# Nanobody design against a Bdellovibrio YheU family protein

The target is a YheU family protein from Bdellovibrio: MASEKRIALTNFVEIPMTALSDSILSGFIESFVRHHYPSSSESILIQKAIEVRTEIQNKELLIYFDLSDDTVHLIRAAKAYKKAL

The starting nanobody, numbered sequentially rather than by an antibody scheme: QVQLQESGGGLVQAGGSLRLSCAGSGRFDDIAAMAWFRQAPGKEREFVSSIFVGDGATVYRDSVKGRFTIARDNAANAVYLQMNSLKPEDTAVYYCAAIDLIRSRVYWGQGTQVTVSS

All structures and binding effects here are model predictions, and experiments might show otherwise.

## Step 1

What follows from changing the binder's Phe52 to Tyr, in CDR2?

The result is a predicted loss. Phe52 rests against the target's Ile15, Pro16 and Ala19, a nonpolar patch that suits an aromatic ring. With the added hydroxyl, the complex has no reliable placement, so the cause is unclear.

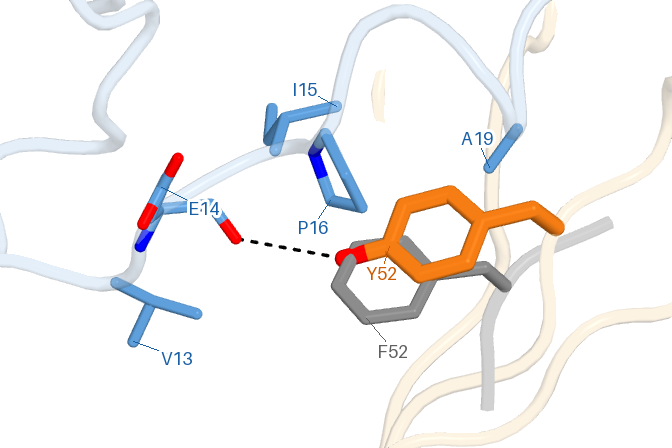
Phe52 to Tyr beside target Ile15, Pro16 and Ala19, with the old side chain gray, the new one orange and target residues blue. Only one of the repeated predictions is pictured each time, with dashes for its possible hydrogen bonds; a bond that most other predictions lack is treated as absent in the text.

## Step 2

How does the binder fare with Asp55 to Asn in CDR2 and Val106 to Glu in CDR3?

The pair brings a predicted loss. Asp55 touches target Ala19, while Val106 sits against target Phe65, Leu67 and Asp70. The variant's pose is uncertain. A glutamate may be unwelcome beside two hydrophobic residues and an acid, though neither replacement is tested alone.

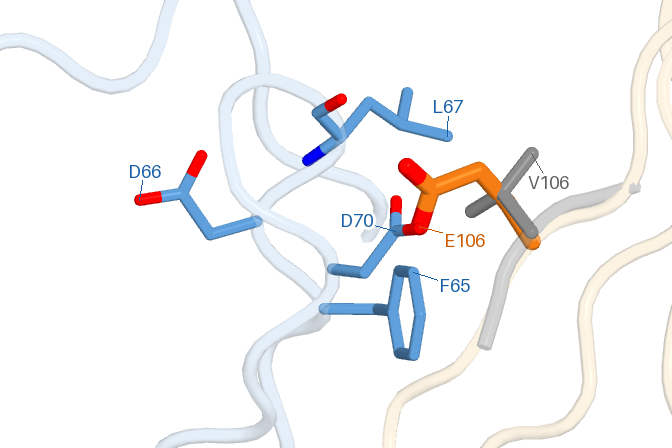
Val106 to Glu, overlaid on the earlier pose, near target Phe65, Leu67 and Asp70.

## Step 3

What about Asp55 to Ser together with Ile102 to Asn, in CDR3?

A loss is predicted. Besides Asp55's contact with target Ala19, this affects Ile102, which lies on the target helix at Gly27 and Phe28 and hydrogen-bonds through its backbone to target Ser31. No dependable pose emerges. Polar asparagine may cover that surface poorly, but serine could also contribute.

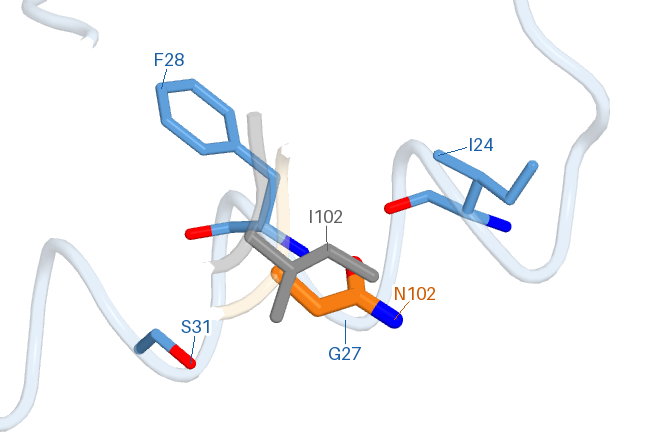
Ile102 to Asn near target Gly27, Phe28 and Ser31.

## Step 4

What does Ile99 to Thr do in CDR3?

It gives a predicted loss. Ile99 meets Val13 and Phe65 on the target's strands, and the variant cannot be placed with confidence. Threonine keeps the branched shape but is smaller and polar, which suggests that this spot favors hydrocarbon.

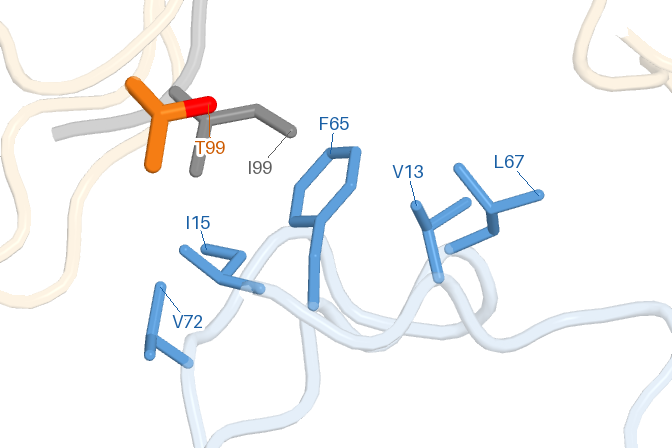
Ile99 to Thr near target Val13 and Phe65.

## Step 5

How do Arg105 to Ile and Val106 to Thr, both in CDR3, work out?

Together they yield a predicted loss. Arg105 only grazes target Phe65 and Asp70, whereas Val106 presses against both and target Leu67. The new arrangement is unresolved. Threonine may suit that largely nonpolar pocket poorly, but its effect cannot be separated from the isoleucine's.

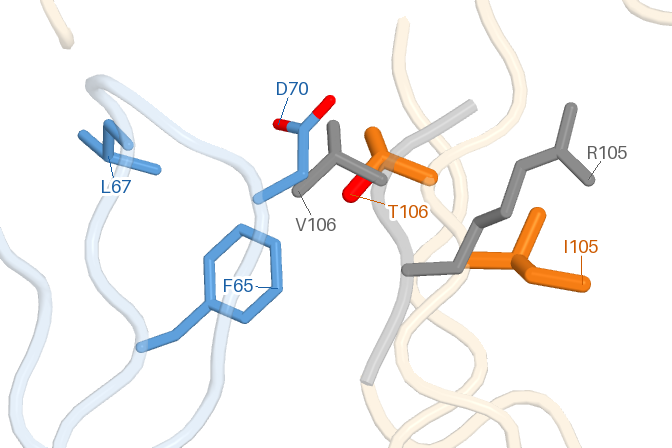
Val106 to Thr and Arg105 to Ile near target Phe65, Leu67 and Asp70.

## Step 6

What happens with Ile31 to Val and Ala32 to Tyr in CDR1, plus Ile99 to Leu and Asp100 to Arg in CDR3?

The prediction is a loss. The binder's Ile31, Ala32 and Asp100 lightly brush target Ile24, Leu20 and Phe65, respectively, and only Ile99 has firm contacts, with target Val13 and Phe65. Tyrosine and arginine might crowd the interface, but without a trustworthy pose no culprit stands out.

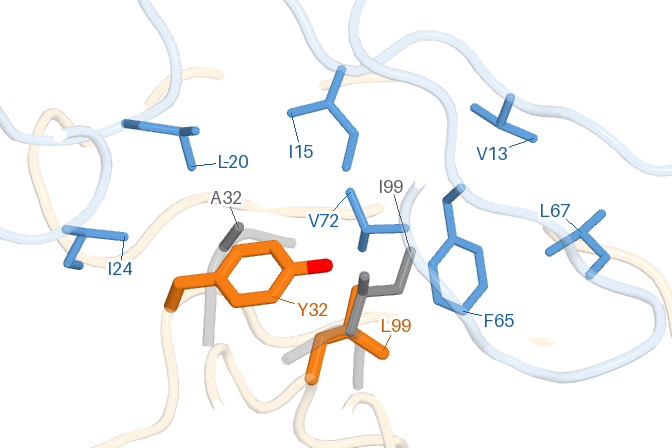
Ala32 to Tyr and Ile99 to Leu near target Val13, Leu20, Ile24 and Phe65.

## Step 7

What comes of combining Asp30 to Glu, Gly54 to Arg, Ile99 to Leu and Leu101 to His, across the three CDRs?

This set produces a predicted loss. Asp30 skims target Ile24, Gly54 shares a backbone hydrogen bond with target Ala19, and Ile99 contacts the target's strands. Leu101 nestles among target Ile15, Leu20, Phe28, Ile63 and Val72. Polar histidine in that hydrophobic pocket is a plausible problem, though the pose is uncertain and any of the replacements could matter.

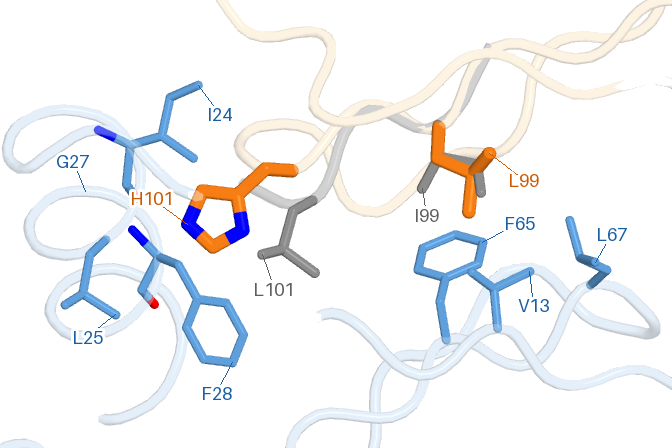
Leu101 to His and Ile99 to Leu, overlaid on the earlier pose, near target Val13, Ile24, Phe28 and Phe65.

## Step 8

How does Val106 to Asp perform alone?

It is a predicted loss. Valine's contacts with target Phe65, Leu67 and Asp70 give way to an ill-defined complex. A carboxylate here would probably lose water beside the hydrophobic residues and be repelled by target Asp70.

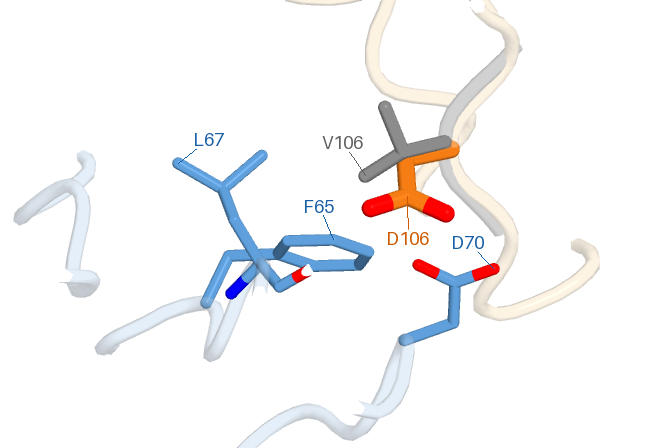
Val106 to Asp, overlaid on the earlier pose, near target Phe65, Leu67 and Asp70.

## Step 9

And how does Val106 to Ala perform alone?

It brings a large predicted gain and becomes the current lead. Alanine keeps the contact with target Phe65, gives up target Leu67 and hydrogen-bonds through its backbone to target Asp70. The binder's framework Phe37 also reaches target Val13. A smaller side chain that is still nonpolar may let the surfaces settle closer.

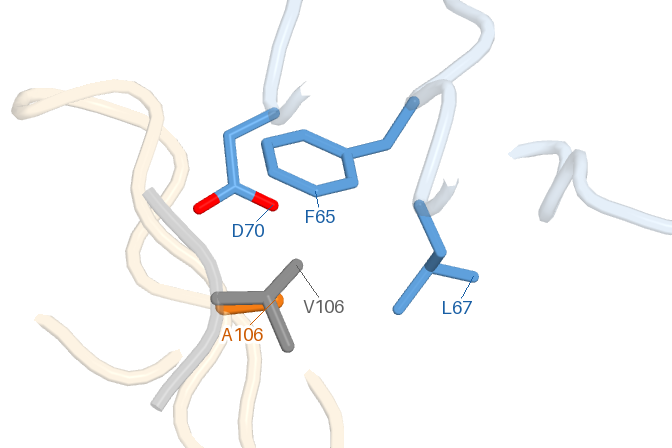
Val106 to Ala near target Phe65, Leu67 and Asp70.

## Step 10

What is the effect of Phe52 to Trp on the current lead?

A predicted loss follows. Both rings contact target Val13, Ile15, Pro16 and Ala19, but the binder's Gly54 loses its bond to target Ala19, and its Leu101 leaves target Leu20 and Phe28 while gaining Phe65. Framework Glu44 adds a hydrogen bond to target Thr10 and a salt bridge to target Lys83. The larger ring seems to shift the binder, costing more than the new contacts repay.

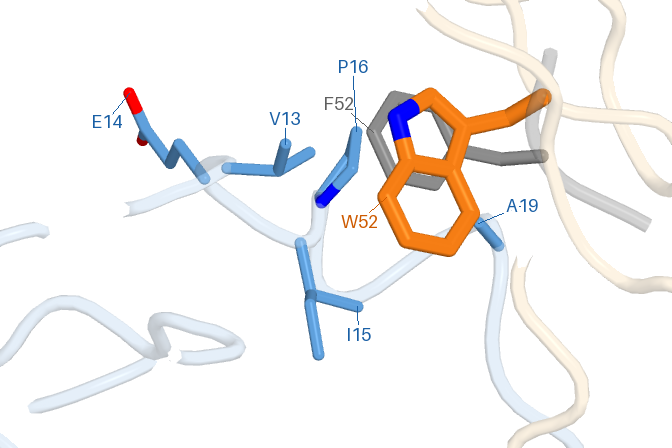
Phe52 to Trp near target Val13, Ile15, Pro16 and Ala19.

## Step 11

How does CDR3 respond to Leu101 to Phe, Ile102 to Trp, Ser104 to Gly and Arg105 to Gln?

The predicted loss is large. In the current lead, Leu101 fills the hydrophobic pocket, Ile102 lies on target Ile24 and Gly27, Ser104 bonds to the backbone of target Asp70, and Arg105 is peripheral. The variant finds no convincing pose. Two bulky rings may overfill the site, while glycine removes a hydroxyl and may loosen the loop.

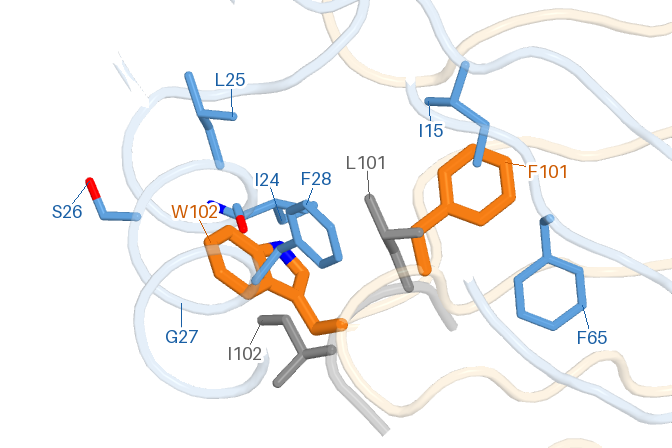
Leu101 to Phe and Ile102 to Trp, overlaid on the earlier pose, near target Ile15, Ile24, Gly27 and Phe28.

## Step 12

Where do Phe52 to Val and Asp55 to Glu leave the design?

They leave it with a predicted loss. Valine retains target Pro16 and Ala19 but misses Val13 and Ile15. Glutamate trades target Ala19 for a faint touch on Thr18. The binder's Gly54 also loses its bond to target Ala19, and its Ile102 leaves target Gly27. Thinner coverage by CDR2 is a likely explanation.

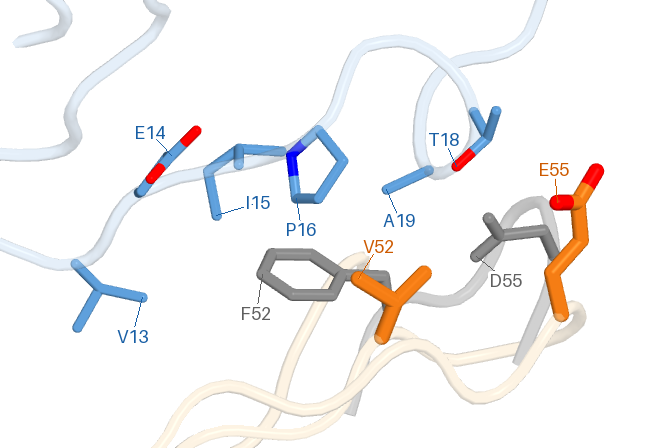
Phe52 to Val and Asp55 to Glu near target Ile15, Pro16, Thr18 and Ala19.

## Step 13

What results from pairing Gly54 to His with Asp55 to Asn in CDR2?

The pair gives a predicted gain and joins Ala106 in the current lead. Histidine exchanges glycine's backbone bond for contact with target Ala19, Leu20 and Ser21. Asparagine stays against target Ala19 and bonds to the backbone of target Thr18. Fuller coverage of this stretch may explain the gain, though the credit cannot be divided.

Elsewhere, the binder's Phe37 gains target Phe65, its Ser104 bonds to target Val72's backbone, and its Leu101 swaps target Ile63 for Ile24. Its Phe52 and Ile99 lose target Val13 and Leu67, respectively.

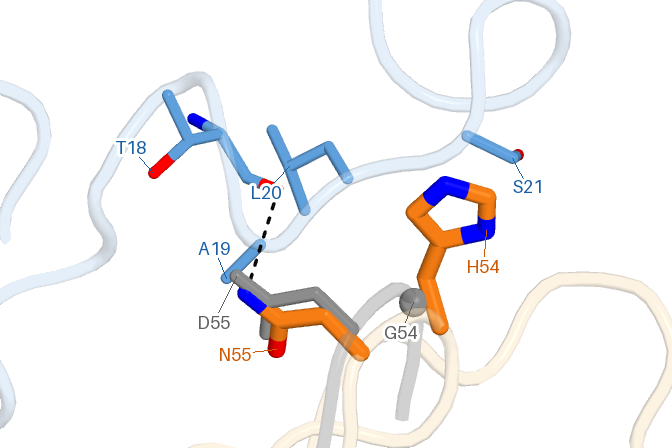
Gly54 to His and Asp55 to Asn near target Thr18, Ala19, Leu20 and Ser21.

## Step 14

What does Phe52 to His do?

It causes a large predicted loss. Phenylalanine covers target Ile15, Pro16 and Ala19, whereas the histidine variant has no dependable placement. A smaller, more polar ring is probably a poor match for this patch.

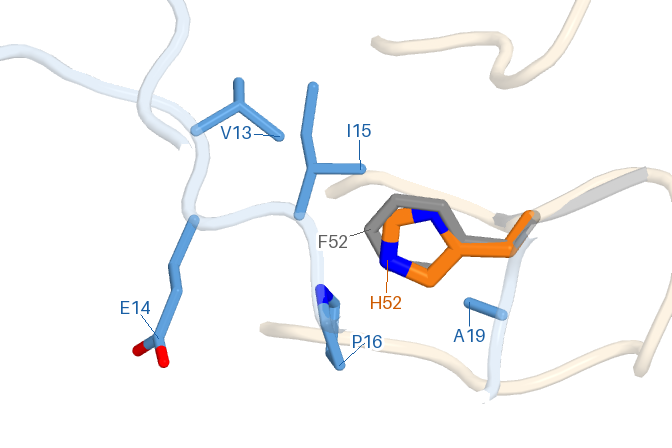
Phe52 to His, overlaid on the earlier pose, near target Ile15, Pro16 and Ala19.

## Step 15

What happens with Asp30 to Glu, Ile99 to Leu, Leu101 to Ile and Ile102 to Leu?

A large loss is predicted. The binder's Ile101 keeps target Ile15 and Val72 but loses Leu20, Ile24 and Phe28. Leu99 adds target Val13, Leu102 gains target Phe28 but drops the bond to Ser31, and Glu30 has no lasting contact. The binder's Phe37 and Trp108 leave target Phe65, and its Ser104 loses the bond to target Val72. Three replacements only rearrange the same atoms, so shape appears to matter alongside hydrophobicity.

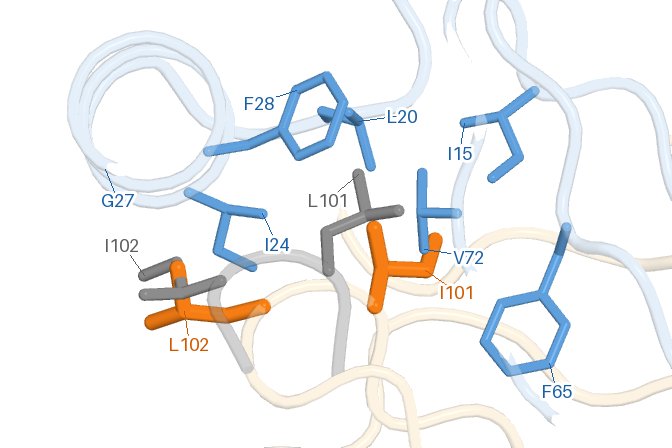
Leu101 to Ile and Ile102 to Leu near target Ile15, Leu20, Ile24, Phe28 and Val72.

## Step 16

How does Phe52 to Tyr fare in the current lead?

Predicted binding is about unchanged, and Phe52 stays. Tyrosine preserves the contacts with target Ile15, Pro16 and Ala19, and also touches target Glu14 and bonds to its backbone. That bond may merely repay the cost of stripping water from the hydroxyl. The contrast with step 1 suggests that tolerance depends on the surrounding design.

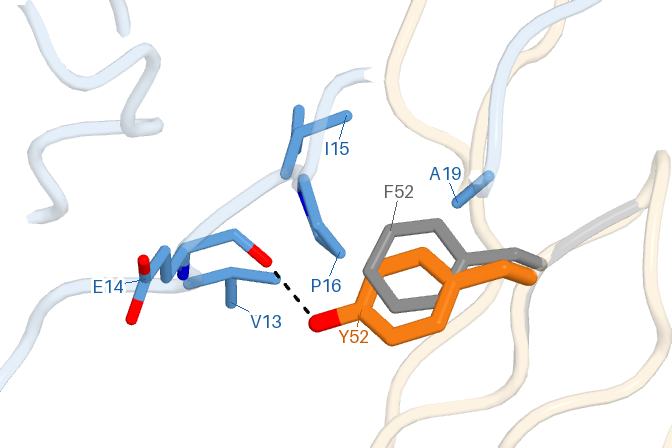
Phe52 to Tyr near target Glu14, Ile15, Pro16 and Ala19.

## Step 17

What is the effect of Asp29 to Ser in CDR1?

There is no clear predicted change, so the current lead stands. Both side chains only graze target Ile24, which may be why removing the charge matters little.

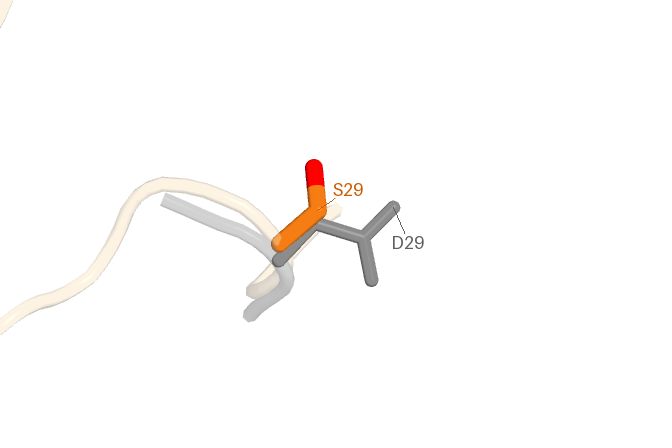
Asp29 to Ser, with no target residue close enough to be drawn.

## Step 18

What follows from Val53 to Phe and Ala57 to Leu in CDR2, with Asp100 to Glu and Arg105 to Thr in CDR3?

The outcome is a predicted gain, and all four are kept. Leu57 reaches target Pro16, where alanine had no stable contact. Position 53 still has none, Glu100 newly brushes target Val72, and Thr105 skims target Asp70 but no longer Phe65. The added hydrophobic contact may help, but no replacement is isolated.

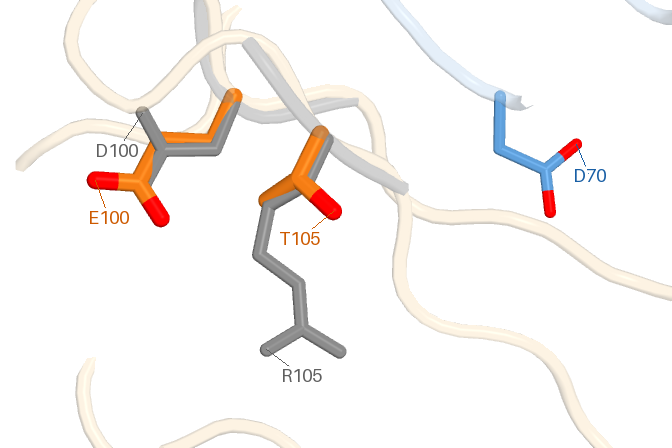
Arg105 to Thr and Asp100 to Glu near target Asp70.

## The final design

The best design combines steps 9, 13 and 18, with a confidently modelled interface and a large predicted gain over the start.

Its sequence is: QVQLQESGGGLVQAGGSLRLSCAGSGRFDDIAAMAWFRQAPGKEREFVSSIFFHNGLTVYRDSVKGRFTIARDNAANAVYLQMNSLKPEDTAVYYCAAIELIRSTAYWGQGTQVTVSS

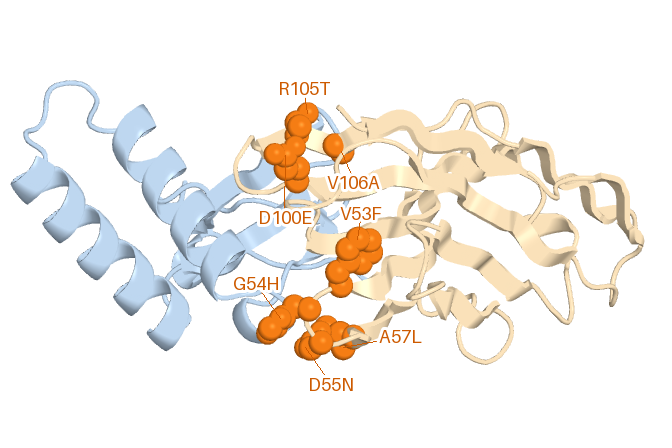
The whole final complex, with the target pale blue, the binder pale orange and side chains that differ from the start as orange spheres.

## What this target wants from a binder

The predictions favor well-fitted hydrophobic side chains in CDR3. The binder's Leu101 sits among target Ile15, Leu20, Ile24, Phe28 and Val72, with Ile99 on target Phe65 and Ile102 on target Gly27. Position 106 does best with small, nonpolar alanine, and Ser104 bonds to the target backbone. Framework Phe37 and Trp108 help cover target Phe65 and Leu67.

In CDR2, the predictions favor phenylalanine at 52, with tyrosine tolerated in a later design. His54 and Asn55 together suit target Thr18 to Ser21, and Leu57 adds cover on target Pro16.

The predictions argue against aspartate at binder position 106, threonine at 99, and histidine or tryptophan at 52. Polar, bulky or differently branched residues at 101 and 102 also look risky, though they are tried only in combinations.